The target was the 16 kDa beta-galactoside-binding lectin-like protein of Hemicordylus capensis.

Target sequence: MQHRLTATGLNIHLENGFQLRGSILPDAKDFLVDLGKDPDNIGLRFHVHFASDDAMMNTVVCNSKQDGVWGEEAKTSLFPFQRGSRVKIIFSFHSSNLMVKVEEAPEMVRVRGTPARPKLIEGSFLKLDPLGVVATHYPSQWNLEVYFFNRMGLKAIQYFSVEGDFKIKGLKYIGSSLLV

Starting binder sequence: MSRYVASLTQERLSPRTVRFTRRLVEIETGEVHEREVIITANDPEVFARVVREERRALLRDLLRRLRR

Structure prediction before any mutation:
């Protein structure tokens, strides 16, 4: 089932965000999360593509949309998602970046390609190209952090949507996301 | 510091769309500050869960504002 959740009229301020918990469908093709001002002004589309016979490899694609026009895509093959699994995805909103943290990402253990950039630290993101990735190994789980440049200089997140092969099990706002 | 009368209302716009309206009315001026949050979801189970969480979050935020 293709799921869709949309929320408008939000007021998630800087340093705040929200958490999604959910299940990736067993036959998932893709799912995405959009965050921004409205459907024509998206600060981050976080788009997860699962490999298929004739399509792209397991890939996370990030982009922004300003006045209805998509910007330049940023991609990573670092892929913490698994069909049929449960996952927690945390979106944090900062002046320089939108951060996505993925917890319980066992597929990250043996990333082979070019090492991700040196560990990205939230406070120094101004020197990064649009996409930075940090992977951290814990004894029982992996965490992945993805940082995407705040291209539009958004001061608040007023809109988000979740679409595709991801069934939401929980939503939790982090901080004082509803202030005027 | 201004004093407010606050309300939160919930209106079902369709089977899978709800509008929350938060109002703050300044007691001294009568000025109304109104904001709407609209939640839409196509899966009824997801809709029920997210609406419950949104209502809880909006109420928590209102209570914080009233204690200031």
């Amino acid at each position: 089932m293709q799921h869709r959740l949309t929320a408008t009229g939000l007021n998630i301020h800087l340093e705040n965000g929200f958490q999604l918990r959910g299940s990736i469908l067993p036959d998932a093709k893709d799912f995405l999360v959009d965050l921004g001002k409205d459907p024509d002004n998206i600060g981050l589309r976080f788009h997860v593509h699962f490999a298929s016979d004739d399509a792209m490899m397991n890939t996370v694609v990030c982009n922004s949309k300003q006045d209805g026009v998509w910007g330049e895509e940023a991609k990573t093959s670092l892929f913490p998602f698994q069909r049929g699994s449960r996952v927690k995805i945390i979106f944090s909103f900062h002046s320089s970046n939108l951060m996505v943290k993925v917890e319980e990402a066992p597929e990250m253990v043996r990333v082979r390609g070019t090492p991700a950039r040196p560990k990205l630290i939230e406070g120094s993101f101004l020197k990064l190209d649009p996409l930075g990735v940090v992977a951290t190994h814990y004894p029982s789980q992996w965490n992945l952090e993805v940082y995407f440049f705040n291209r539009m200089g958004l001061k608040a997140i007023q809109y988000f949507s979740v679409e595709g092969d991801f069934k939401i099990k929980g939503l939790k706002y982090i901080g004082s996301s509803l202030l005027v | 510091m201004s004093r407010y009368v606050a309300s939160l209302t919930q209106e079902r716009l369709s089977p899978r769309t709800v509008r929350f309206t938060r109002r703050l009315v300044e007691i001294e001026t009568g000025e109304v500050h109104e904001r709407e949050v609209i939640i839409t979801a196509n899966d009824p189970e997801v809709f029920a869960r997210v609406v419950r969480e949104e209502r809880r979050a909006l109420l928590r935020d209102l209570l914080r504002r009233l204690r200031r």

All structures and binding effects here were computed, and none was tested by experiment.

## Variant 1

Per the model, swapping T to D at position 40, A to V at 41 and E to Q at 45 probably impaired recognition severely. In the parent (the best design so far), T40 paired backbones with target T6, A41 packed against target L5, and helix residue E45 formed a salt bridge with target K167. The variant had no reliable pose, and no single swap could be blamed.

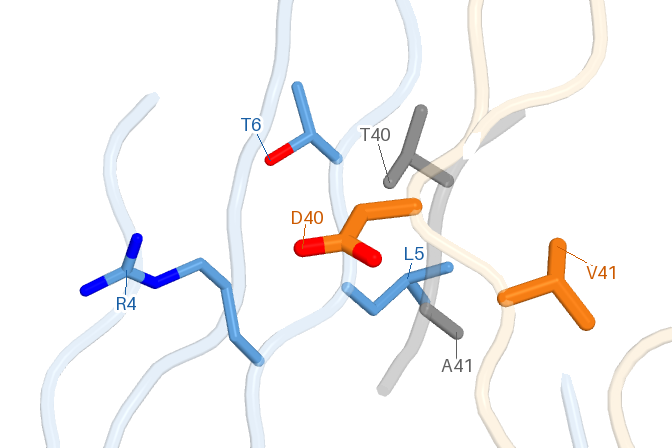
T to D at 40 and A to V at 41 near target R4, L5 and T6, overlaid on the parent's pose (old side chains gray, new orange, target residues blue). Throughout, dashed lines are the polar contacts of just the one model drawn; only those that persist from model to model count as bonds in the text.

## Variant 2

Swapping I to E at position 38 presumably made the binder inferior to the parent. Both residues, on the binder's third strand, hydrogen-bonded backbone to backbone with target T8, so the contacts did not explain the loss.

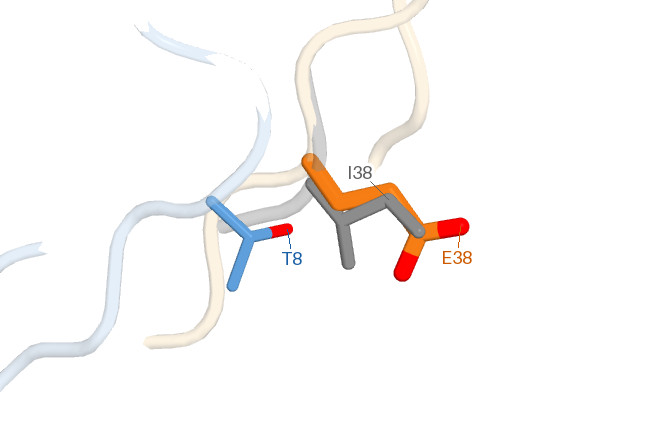
I to E at 38, beside target T8.

## Variant 3

Swapping A to D at position 57, R to K at 64 and R to K at 65 gave a weaker predicted grip. On the parent's helix, A57 lay against target Y173, R64 grazed target S176 and R65 rested on target L179. No dependable pose emerged; a carboxylate against the aromatic ring was one possible cause.

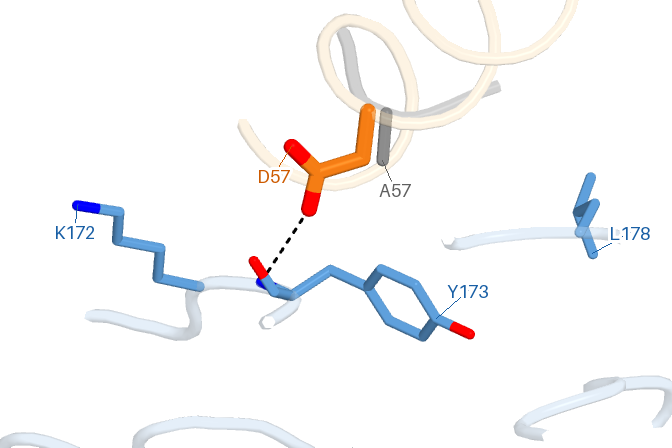
A to D at 57, with target K172, Y173 and L178.

## Variant 4

With T to D at position 40 alone, predicted binding deteriorated sharply. The model could no longer place the binder with confidence, so this swap sufficed for a loss like variant 1's. Threonine favors strands and aspartate does not, which may have undermined the pairing with target T6.

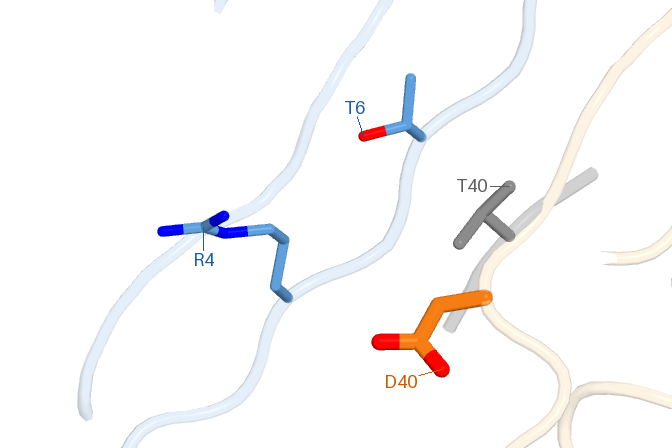
T to D at 40 near target R4 and T6, overlaid on the parent's pose.

## Variant 5

When the helix received R to A at position 49, E to A at 53 and L to I at 62, predicted binding suffered badly. R49 had packed against target K169 despite their like charges, E53 had brushed target L171, and L62 had no steady partner. Without a trustworthy pose, the cause stayed unclear.

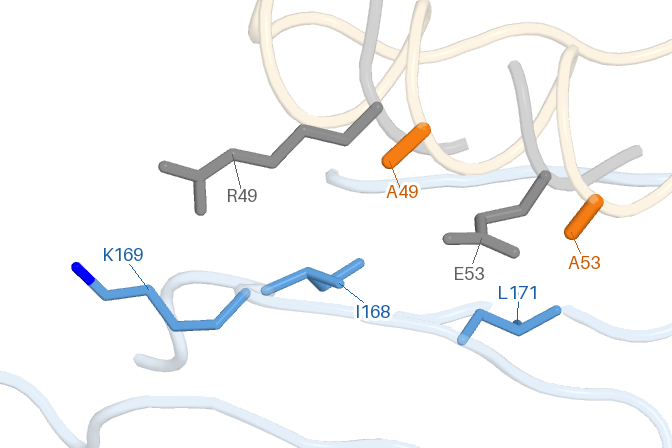
R to A at 49 and E to A at 53, with target I168, K169 and L171.

## Variant 6

Swapping R to K at position 49 was predicted to be neutral. Lysine kept the positive charge but hardly reached target K169. Binder V50 gained packing on target L171 and E53 a hydrogen bond to target Y173's backbone, while D43 left target M1. The starting design remained the parent.

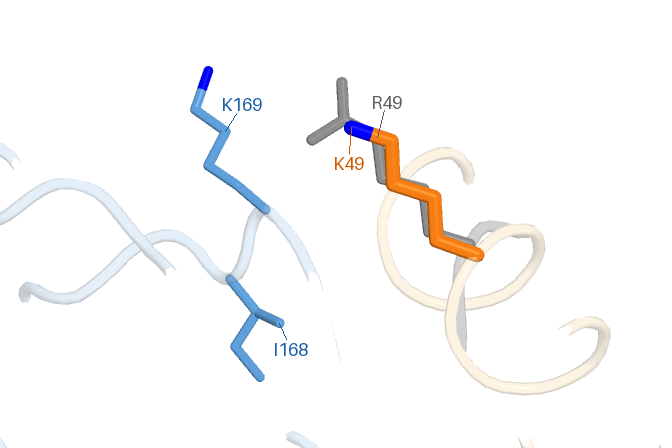
R to K at 49, with target I168 and K169.

## Variant 7

Per the model, V to A at position 46 probably enhanced recognition. Alanine still packed against target I168, while binder D43 and E45 gained salt bridges to target K167 and K169, respectively. R49 traded its like-charge encounter with target K169 for a hydrogen bond to that residue's backbone. The smaller side chain perhaps let the helix settle more favorably. This became the parent.

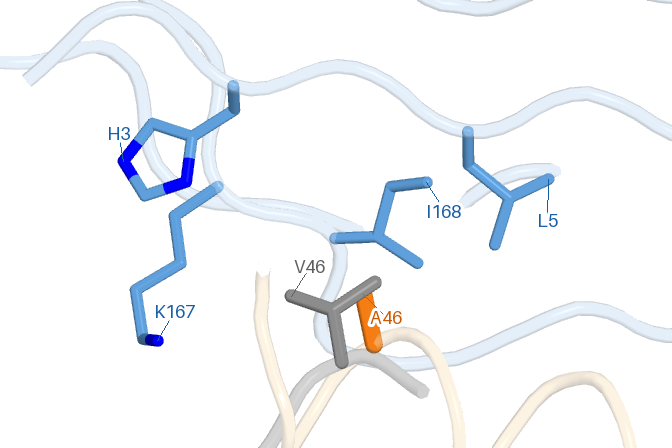
V to A at 46, with target H3, L5, K167 and I168.

## Variant 8

Swapping A to Y at position 46, R to H at 56 and R to H at 64 presumably left the binder far inferior to the parent. No credible pose remained. R56 had lacked a steady contact, and R64 had hydrogen-bonded to target S176's backbone. Tyrosine plausibly crowded target I168, where alanine had fitted, though it was not tested alone.

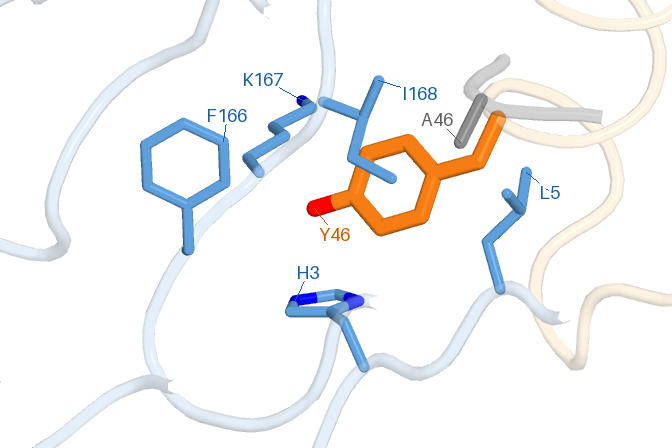
A to Y at 46, with target H3, L5, F166, K167 and I168.

## Variant 9

Swapping A to S at position 41, R to I at 49 and L to I at 62 yielded a firmer predicted grip. S41 kept the packing on target L5 and added a hydrogen bond to target R4's backbone. I49 gave up arginine's hydrogen bond but spread across target I168, K169 and G170, bringing no positive charge to the lysine. I62 made no steady contact. Credit could not be divided, and all three were carried forward.

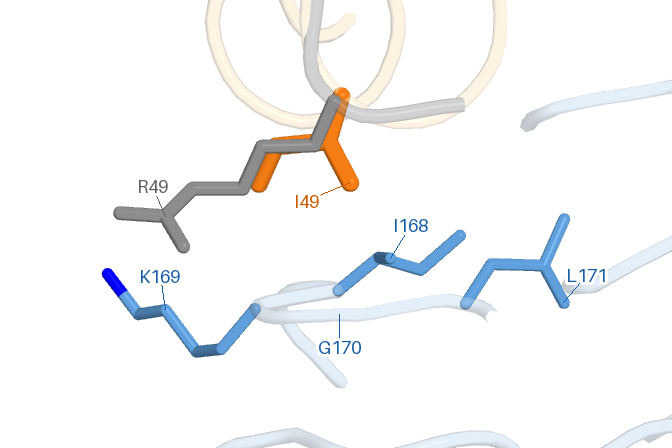
R to I at 49, with target I168, K169, G170 and L171.

## Variant 10

With R to F at position 35, V to R at 37 and D to K at 43, modeled binding fell steeply. The pose changed, and none of the new residues held a steady contact. R35 had packed on target N11, V37 had skimmed target T8 to L10, and D43 had formed a salt bridge with target K167. Reversing that loop charge may have introduced repulsion.

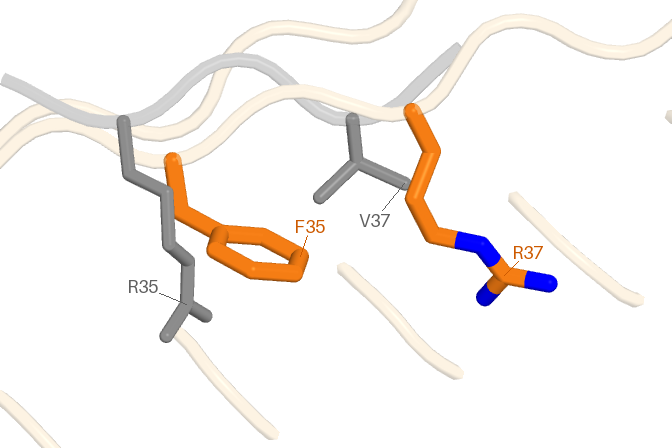
R to F at 35 and V to R at 37, with the old binder overlaid on the new pose.

## Variant 11

After swapping E to W at position 54, A to V at 57 and L to F at 58, predicted binding was essentially unaffected. W54 lost the hydrogen bond to target Y173 but packed on target L10, I12 and Y173, while V57 and F58 reached target L178. Binder I39 and E53 lost some packing, so gains and losses may have canceled. The parent stayed.

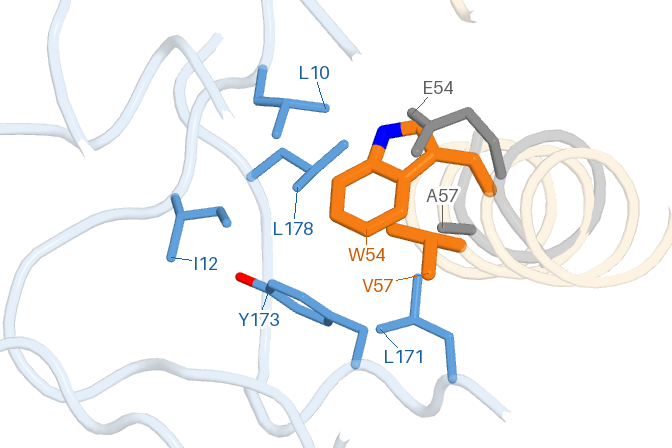
E to W at 54 and A to V at 57, with target L10, I12, L171, Y173 and L178.

## Variant 12

Swapping N to Y at position 42, I to D at 49 and V to I at 50 was predicted to be detrimental. Y42 kept its backbone pairing with target R4 but lost asparagine's additional bonds to the target backbone at Q2 and R4. D49 lost isoleucine's packing, and I50 no longer touched target I168. New contacts from binder D43 apparently did not compensate.

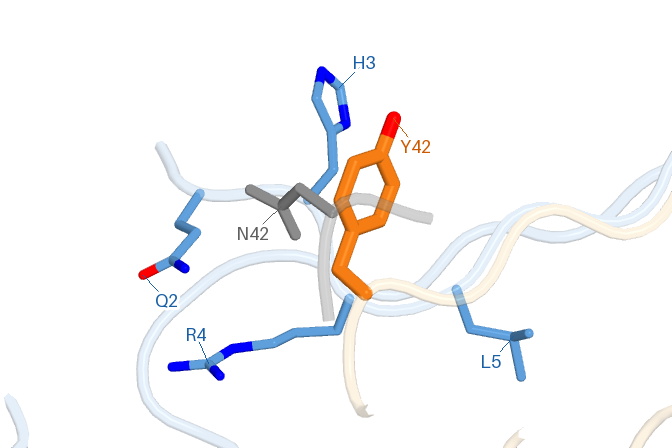
N to Y at 42, with target Q2, H3, R4 and L5.

## Variant 13

Per the model, R to T at position 35 probably left recognition intact. The shorter side chain lost its packing on target N11, suggesting that this contact mattered little. The swap was not kept.

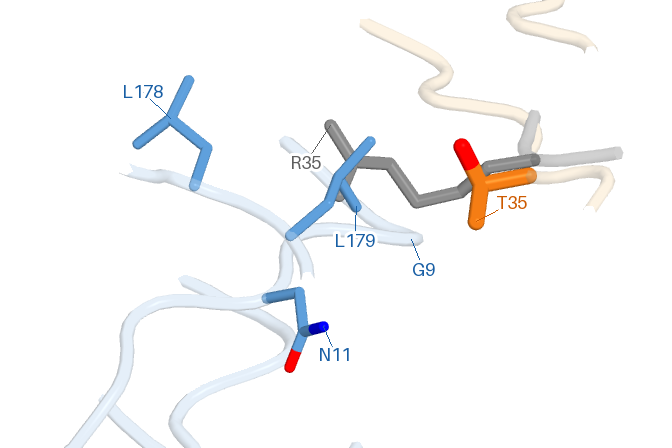
R to T at 35, with target G9, N11, L178 and L179.

## Variant 14

Swapping T to E at position 9, E to A at 53 and R to A at 64 presumably left the binder on par with the parent, which stayed. Position 9 had no steady contact either way. A53 retained only target L171, releasing K172 and Y173, and position 64 shifted from target S177 to L178. Neither long helix side chain seemed essential.

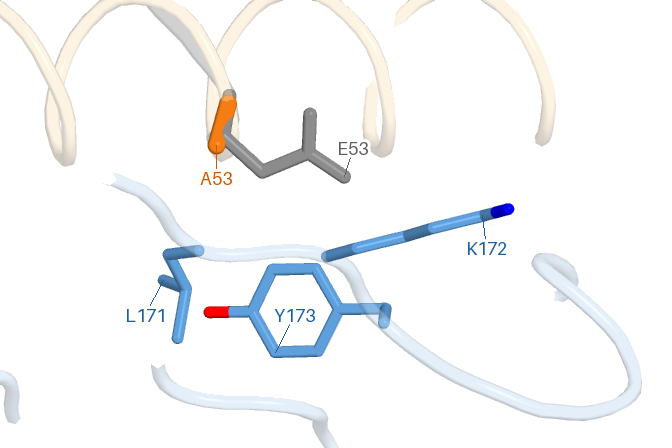
E to A at 53, with target L171, K172 and Y173.

## Variant 15

Swapping I to E at position 38, E to T at 54 and D to S at 61 tightened the predicted grip. E38 preserved the pairing with target T8, T54 still hydrogen-bonded to and packed on target Y173, and S61 only grazed the target's tail, as D61 had. These contacts did not explain the gain. Since E38 alone had hurt earlier, its companions or the changed parent probably mattered. All three were carried forward.

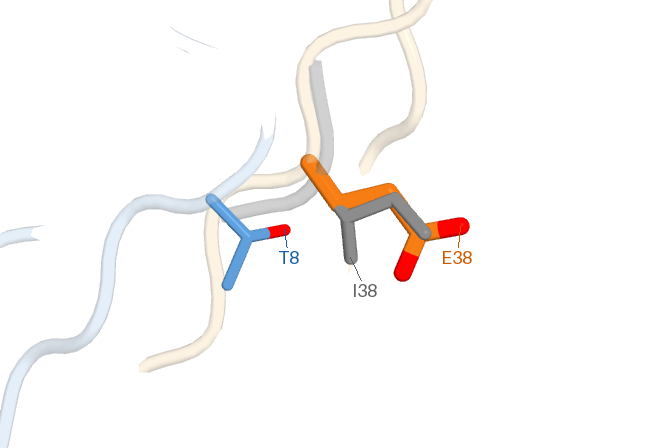
I to E at 38, beside target T8.

## Variant 16

With T to E at position 9, R to T at 35 and F to L at 47, predicted binding held steady. T35 lost arginine's hydrogen bonds to the target backbone at G9 and V180, apparently cheaply. Position 9 still lacked a partner, and L47, like F47, just brushed target L5. None was kept.

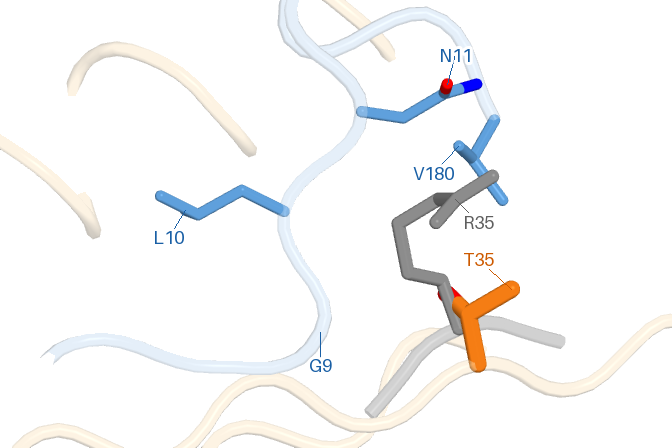
R to T at 35, with target G9, L10, N11 and V180.

## Variant 17

On swapping R to P at position 35, S to R at 41 and N to T at 42, predicted binding suffered greatly. P35 had no steady contact, R41 lost the hydrogen bond to target R4, and T42 scarcely reached target Q2 to R4. Binder D43 also lost its salt bridge to target K167. The loop's anchoring probably weakened, although proline may also have distorted the strand.

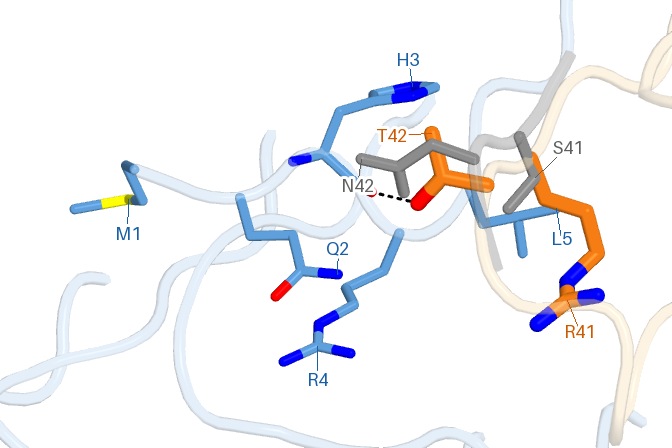
N to T at 42 and S to R at 41, with target M1 through L5.

## Variant 18

Swapping M to G at position 1, R to T at 35 and E to A at 53 was neutral in the model, and the parent stayed. Position 1 had no steady contact either way, T35 again shed arginine's hydrogen bonds, and A53 still packed on target L171.

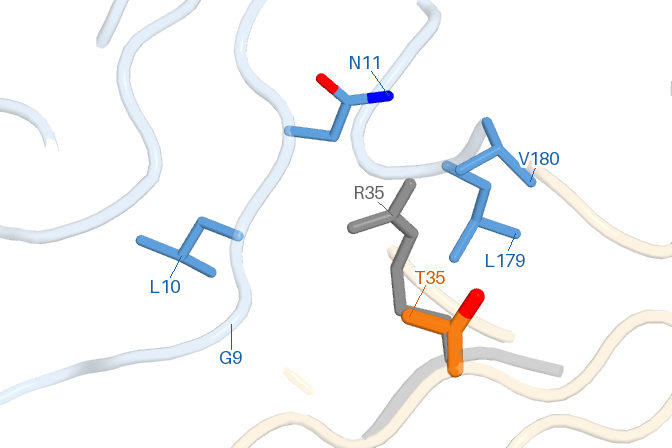
R to T at 35, with target G9, L10, N11, L179 and V180.

## What the predictions favored

Variant 15 was the best overall, predicted to bind far better than the start. It carried E38, S41, A46, I49, T54, I62 and S61.

Final binder sequence: MSRYVASLTQERLSPRTVRFTRRLVEIETGEVHEREVEITSNDPEAFAIVVRETRRALLRSILRRLRR

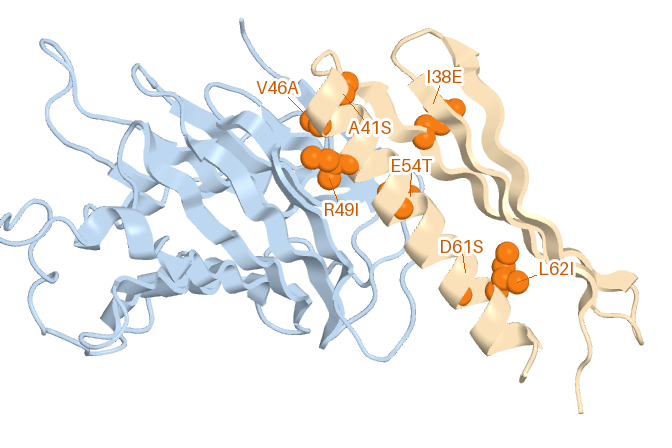
The final complex, with the target pale blue, the binder pale orange and side chains differing from the start as orange spheres.

The predictions favored backbone pairing of binder positions 38, 40 and 42 with target T8, T6 and R4, keeping threonine at 40, a small serine at 41 and asparagine at 42. Acidic residues at 43 and 45 suited target K167 and K169. On the helix, they favored a small residue at 46 against target I168, nonpolar ones at 49 and 50 over target K169 to L171, and a hydrogen-bonding residue at 54 with alanine at 57 against target Y173. Positions 35 and 53 tolerated shorter side chains.

The clearest thing to avoid was aspartate at 40. Bulk at 46, aspartate at 49 or 57, lysine at 43 and replacing N42 also accompanied predicted losses, but only in combination with other swaps.